Side-chain replacements in a minibinder for phosphoheptose isomerase

The target is phosphoheptose isomerase, modelled with this sequence: MLTKEEIAKEVAQSLEEKGLTIVDKDFERPWGGFYRIADSDLPKFLDIYYQGVELPEYARTMNASPKILVVEPWKRLSWQVHERRSEVWRVVRGPIAVYQSPTDEQPEDPKSYIKDEVVTLPQGTRHRLVGEDDWGVVAEIWVHTDPSNPSNEDDIRRIQDDFGR

The starting design is a minibinder of 87 residues: HKRRATEEDLRRIREYLERFKRSLREFLEEVRERGDKPYDLDSLAFALKLKFHKLRKRFPEVTEEDLRREQEERFGDVVEDFIRENQ

Modelled complex:
């Protein structure tokens, strides 16, 4: 199993080899980390990670921001919801698990997803990414609900968080 | 309705759990040997909960009582070793 440093380097190298521009990163997260990809690379990001995928209607827009999530084995992100975005995820490296619900009550059990499977998260869907037996990697699309007021890292309500944030 | 585990069910359940147990021990040892941030008890408890979810889906015909008992019996030593080694 790779270390956090090794998986972060492997993912960054893969993104650079594919011609994707990394504009932000944070691997100090207790659950793993992320790379933000330049919005101008969204078409290329879709061609690479969402090839052959029929996107849900809410995601058929260029008003979106691409991101790569990396989650540590057996760690989980916060149980969360966003006001100004919907999301779509595609599993780049699995397995991973996902809790989701239309309400603040987290389900007892998540669903497992493997490489190439897609998770749809319309605005208001509470969700939580979960690492399973190995590092998980997810190609995430933030689909902004308002082009004049796009979502950002601060657009989050953490309903429950293992790390006290 | 779910049923009590048969002897064949128990054999399959135990084989499934042993593969996960081996993988978990190897991971915990690797983290300790590298000197990375130690895997804490809450993370271990969560991993066992996630594994129980997979166990229920793999053996949907078997009562949850039997599945939980098998998992608890098989992972008690891993938990004890983890606590001892991280004192």
């Amino acid at each position: 199993m790779l270390t956090k440093e090794e998986i972060a380097k492997e993912v960054a190298q893969s993104l650079e080899e594919k011609g994707l521009t990394i504009v932000d990163k944070d691997f100090e997260r207790p659950w793993g980390g992320f790379y933000r990809i330049a919005d101008s690379d969204l078409p290329k990001f879709l061609d690479i990670y969402y090839q052959g995928v029929e996107l849900p209607e809410y995601a058929r827009t260029m008003n979106a921001s691409p991101k790569i999530l990396v989650v540590e084995p057996w760690k989980r992100l916060s149980w969360q919801v966003h006001e100004r975005r919907s999301e779509v995820w595609r599993v780049v490296r699995g397995p991973i698990a996902v809790y989701q619900s239309p309400t603040d009550e987290q389900p007892e059990d998540p669903k497992s997803y493997i490489k190439d499977e897609v998770v749809t998260l319309p605005q208001g869907t509470r969700h939580r990414l979960v690492g399973e037996d190995d590092w998980g990697v997810v190609a995430e699309i933030w689909v902004h609900t308002d082009p004049s007021n796009p979502s950002n890292e601060d657009d989050i309500r953490r309903i429950q968080d293992d790390f006290g944030r | 309705h779910k049923r009590r585990a048969t002897e064949e069910d128990l054999r399959r359940i135990r084989e499934y759990l042993e593969r996960f147990k081996r993988s978990l021990r190897e991971f915990l040892e690797e983290v300790r040997e590298r000197g990375d941030k130690p895997y804490d008890l809450d993370s271990l408890a969560f991993a066992l909960k996630l594994k129980f979810h997979k166990l229920r889906k793999r053996f949907p015909e078997v009562t949850e009582e039997d599945l939980r008992r098998e998992q608890e019996e098989r992972f008690g030593d891993v938990v004890e070793d983890f606590i001892r080694e991280n004192q």

Every structure and every verdict on binding here is a prediction from a computed interface, not a measurement.

The first candidate carries p.His53Trp in the binder's second helix. The starting design has no reliable pose, so His53 has no partners to name. Swapping in tryptophan is predicted to make a far stronger binder, which becomes the incumbent. Trp53 lies against the target's Ala97, Asp109, Pro110 and Ser112, where its broad ring probably anchors the helix across strand and loop.

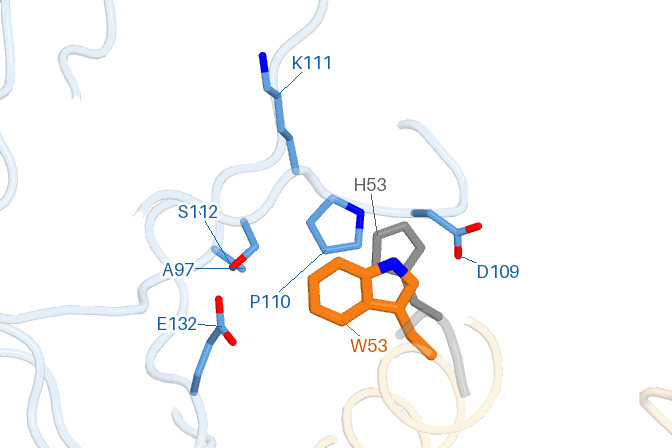
The p.His53Trp site, with the old side chain gray, the new one orange, and target residues including Ala97, Asp109, Pro110 and Ser112 blue. Here and below, any dashes link polar atoms that lie close in one sampled model; the description keeps to bonds found in a majority of the models.

Next, p.Trp53Phe puts a smaller ring on that same patch. This variant's predicted binding falls short of the incumbent's, so Trp53 stays. Phenylalanine reaches the target's Asp109 and Pro110 but misses Ala97 and Ser112, and contacts around target Trp74 rearrange. A single ring seems too small to span the site.

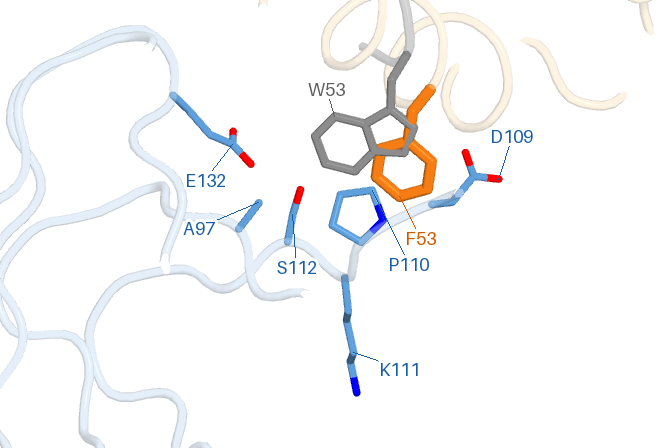
The p.Trp53Phe site beside target Ala97, Asp109, Pro110 and Ser112.

The replacement p.Phe46Gln alters a second-helix residue that rests on the target's Trp74, Arg76 and Val130. In its presence, modelled binding appears greatly diminished, and Phe46 is kept. No dependable pose remains to inspect, but a flexible polar amide is plausibly a poor substitute for a ring among these side chains.

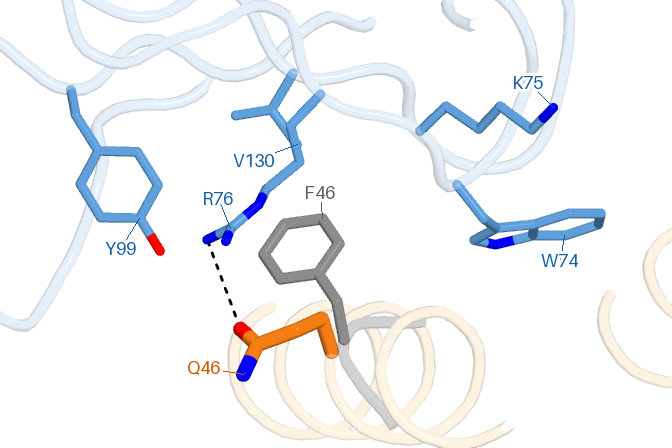
The p.Phe46Gln site with target Trp74, Arg76, Tyr99 and Val130.

In the same helix, p.Lys51Ile exchanges a lysine that forms a salt bridge with target Asp133. Binding after this replacement is predicted to be stronger, and Ile51 joins Trp53 in the incumbent. The isoleucine meets target Trp74 and the pose shifts. Binder Phe20 gains contact with target Asp133 and binder Phe27 trades target Met1 for Lys75. Binder Ser23 and Leu24 stop packing against Trp74, although the serine now hydrogen-bonds to it. A nonpolar neighbour for Trp74 may be worth more here than the ion pair.

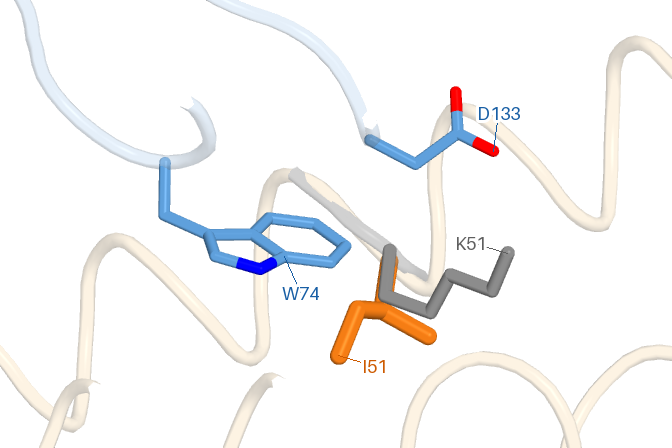
The p.Lys51Ile site with target Trp74 and Asp133.

On the first helix, p.Ser23Tyr replaces the serine that hydrogen-bonds to target Trp74. The prediction marks this candidate as a worse binder, and Ser23 remains. Tyrosine lies against Trp74 without the hydrogen bond, while binder Lys54 loses touch with that ring. The position appears to suit a small polar group.

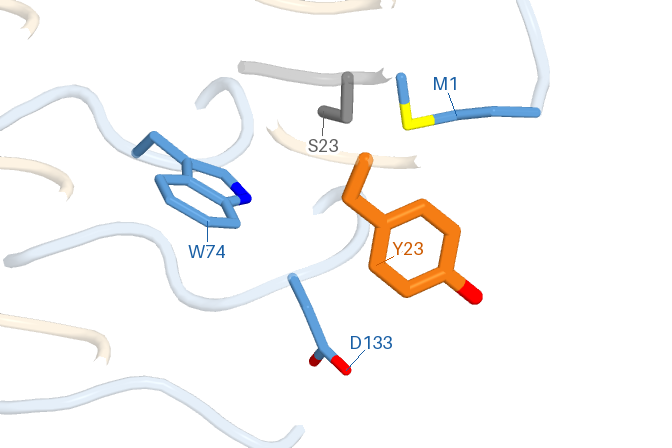
The p.Ser23Tyr site with target Met1, Trp74 and Asp133.

The adjacent binder residue, Leu24, only grazes target Trp74. If we introduce p.Leu24Asp, the model shows looser binding, so leucine is retained. Aspartate finds no lasting partner and the binder moves. Its Tyr16 and Ser43 gain hydrogen bonds to target Asp133 and Gln160, but its Ser23 and Phe27 lose contacts with Trp74, and its Glu30 loses a salt bridge to target Lys75. A charge on this largely nonpolar face may unsettle the seating of the first helix.

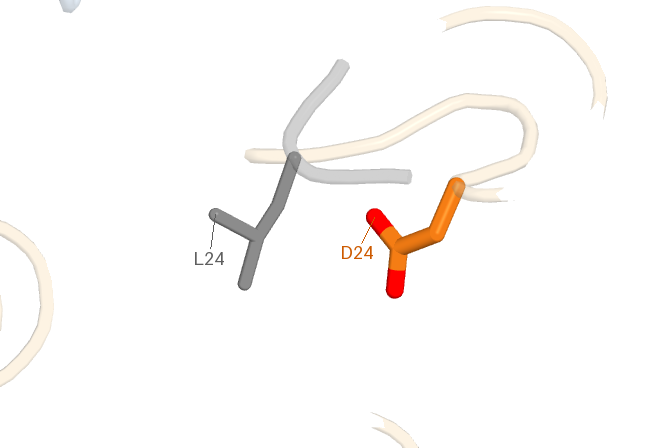
The p.Leu24Asp site, with the old binder laid onto the new pose and no target residue near enough to draw.

The replacement p.Lys54Ile concerns a second-helix lysine that leans on target Trp74 and Asp133 and forms salt bridges with Glu132 and Asp133. Swapping in isoleucine is expected to leave a weaker binder, and the incumbent stands. Ile54 touches Trp74 and Glu132 but cannot pair with the acidic loop's charges, which likely accounts for the loss.

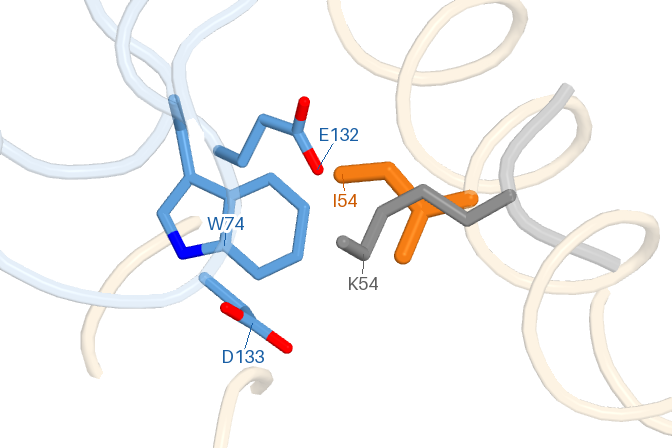
The p.Lys54Ile site with target Trp74, Glu132 and Asp133.

In the loop between the binder's first two helices, p.Pro38Ser replaces a proline with no persistent target contact. This variant far outperforms the incumbent in predicted binding and takes its place. Ser38 meets target Phe163, binder Ser23 and Leu24 settle against Trp74 again, and Ser23 also reaches target Asp133. Binder Glu30, Lys54 and Lys57 give up contacts with target Lys75, Trp74 and Ser112, respectively. Releasing proline's backbone constraint may let the loop and first helix fit more closely.

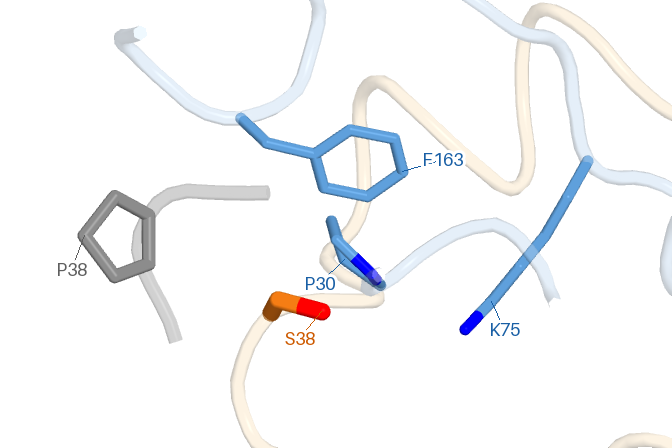
The p.Pro38Ser site with target Pro30, Lys75 and Phe163, the old binder laid onto the new pose.

The next candidate, p.Ala47Thr, enlarges a second-helix alanine that abuts target Trp74. With threonine present, computed binding appears essentially unaffected, and Ala47 stays. Thr47 keeps the contact, while binder Ser38 gains a hydrogen bond to target Lys75 and binder Tyr39 loses one to the Trp74 backbone. These changes may offset each other.

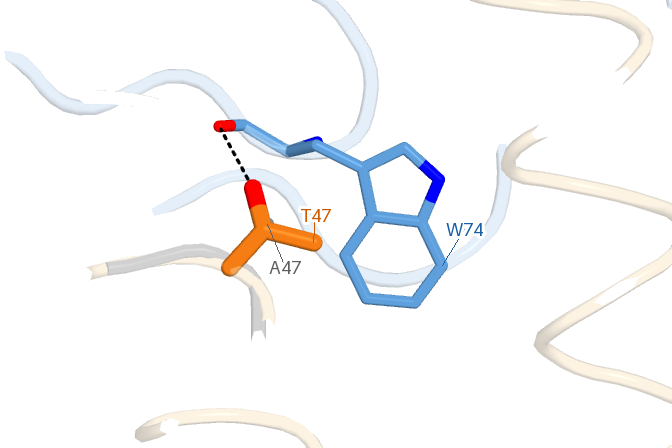
The p.Ala47Thr site with target Trp74.

The replacement p.Phe46His returns to the binder phenylalanine, which now sits against target Arg76, Tyr99 and Val130. Predicted binding after this change is weaker, and Phe46 is again retained. Histidine keeps Arg76 and hydrogen-bonds to the target's Trp74 backbone, but leaves Tyr99 and Val130. Binder Tyr39 also stops packing against Trp74, and binder Glu26 loses its hydrogen bond to the backbone of target Met1. Together with the glutamine result, this suggests a need for nonpolar bulk.

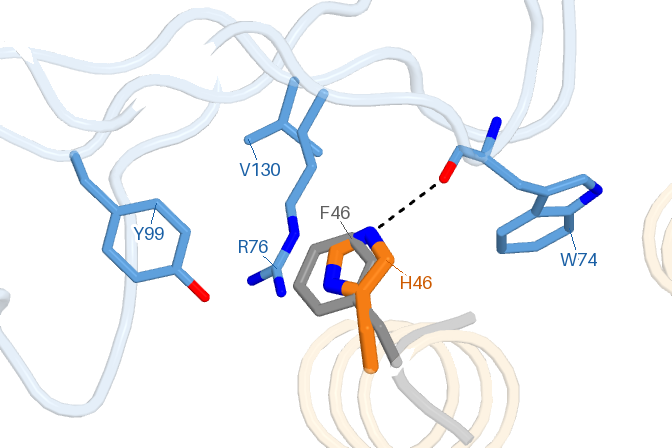
The p.Phe46His site with target Trp74, Arg76, Tyr99 and Val130.

In the binder's loop, p.Asp36Gln neutralizes an aspartate that pairs with target Lys75 while lying near the like charge of target Glu72. The computed verdict is a worse binder, so Asp36 remains. Glutamine only brushes target Pro30, Glu72 and Lys75, and binder Tyr39 loses its packing against Trp74. The salt bridge apparently outweighs the nearby repulsion.

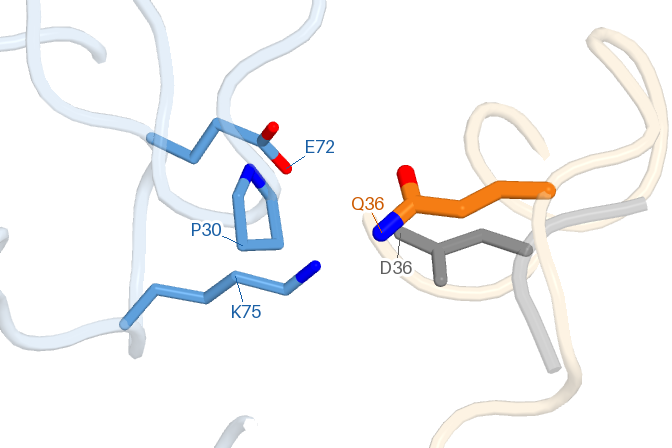
The p.Asp36Gln site with target Pro30, Glu72 and Lys75.

Glu30, on the binder's first helix, rests against target Thr3. If we introduce p.Glu30Ser, predicted binding holds about steady, and the incumbent is unchanged. Serine makes no lasting target contact, suggesting that touching Thr3 contributes little.

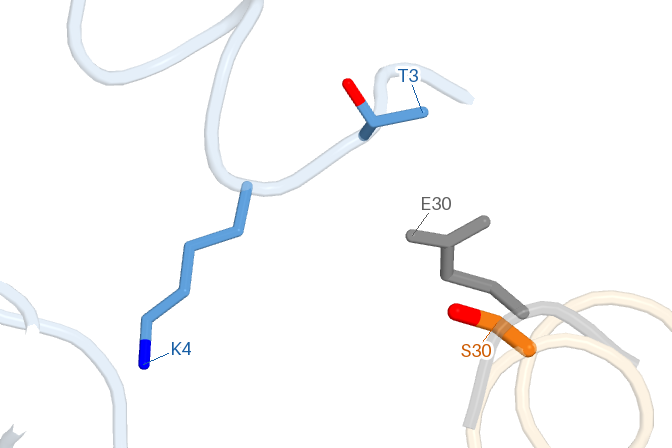
The p.Glu30Ser site with target Thr3 and Lys4.

The replacement p.Phe52Leu falls on a second-helix residue without a regular partner on the target. Swapping in leucine is predicted to leave a roughly equal binder, and it is not carried forward. Leu52 also stays clear of the target, which probably explains the indifference.

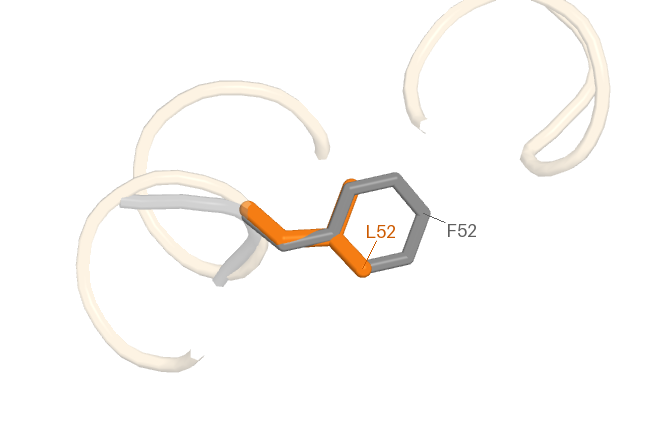
The p.Phe52Leu site, with no target residue near enough to draw.

On the first helix, p.Arg19His replaces an arginine salt-bridged to target Asp133. This variant's modelled binding parallels that of the incumbent, which keeps Arg19. Histidine hydrogen-bonds to the same aspartate, while binder Glu26 loses its bond to target Met1. One polar contact with Asp133 seems able to stand in for another here.

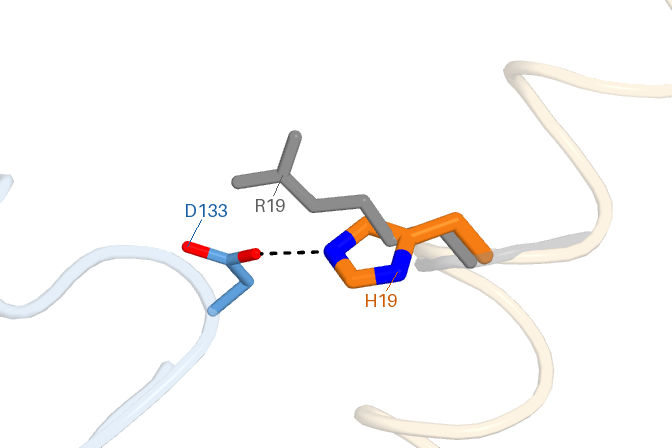
The p.Arg19His site with target Asp133.

With p.Glu30Tyr, an aromatic ring replaces the binder glutamate that touches target Thr3. In its presence, predicted binding appears about the same, and Glu30 stays. Tyrosine covers target Met1 and Thr3 and hydrogen-bonds to the Lys4 backbone. Binder Arg34 moves its salt bridge from target Glu72 to Glu5, away from Lys75, and binder Glu26 loses its bond to Met1. As with serine, contacts from this position seem to matter little on balance.

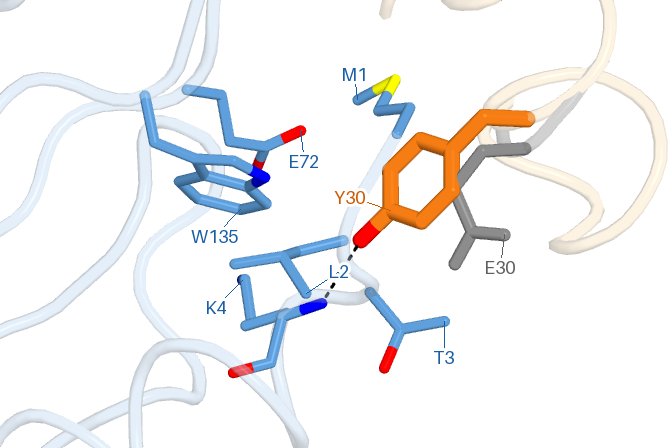
The p.Glu30Tyr site with target Met1, Thr3, Lys4 and Glu72.

The replacement p.Lys54Tyr revisits the second-helix lysine, now salt-bridged to target Glu132. Binding after this change is computed to be weaker, and Lys54 is kept. Tyrosine lies against Glu132 and hydrogen-bonds to it. Binder Ser38 gains a bond to target Lys75, but binder Glu26, Tyr39 and Leu50 lose contacts with target Met1, the Trp74 backbone and Val130, respectively. Like isoleucine, tyrosine apparently cannot make up for the positive charge.

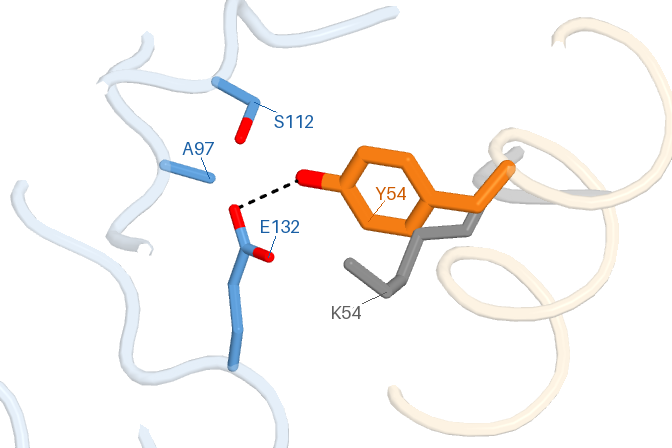
The p.Lys54Tyr site with target Ala97, Ser112 and Glu132.

The best design overall combines p.Pro38Ser, p.Lys51Ile and p.His53Trp, has a confidently modelled interface, and is predicted to bind far better than the start: HKRRATEEDLRRIREYLERFKRSLREFLEEVRERGDKSYDLDSLAFALKLIFWKLRKRFPEVTEEDLRREQEERFGDVVEDFIRENQ

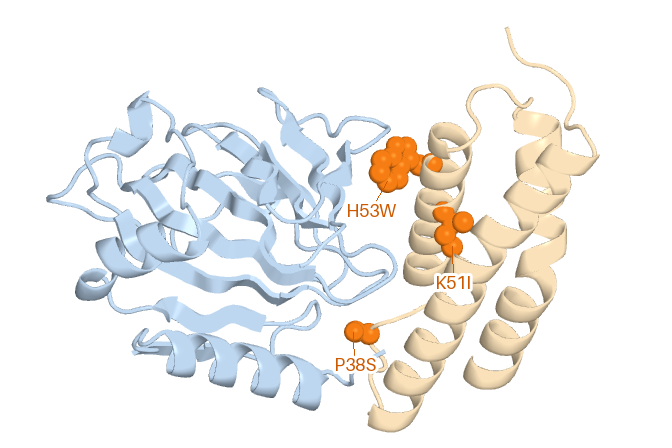
The final complex, with the target pale blue, the binder pale orange, and the side chains of Ser38, Ile51 and Trp53 as orange spheres.

The predictions favor a binder that surrounds the target's Trp74 with largely nonpolar side chains, here Phe20, Leu24, Phe27, Tyr39, Ala47, Leu50 and Ile51, plus a small hydrogen-bonding residue at 23. They also favor tryptophan at binder position 53 for the patch around target Pro110, a nonpolar ring at 46 for target Arg76, Tyr99 and Val130, and serine over proline at 38. Complementary charge appears useful where binder Lys54 meets target Glu132 and binder Asp36 meets target Lys75. Binder positions 19, 30, 47 and 52 tolerate the replacements tried. The models advise against a smaller ring at 53, polar residues at 46, a bulky ring at 23, an acid at 24, and removing the charge at 36 or 54.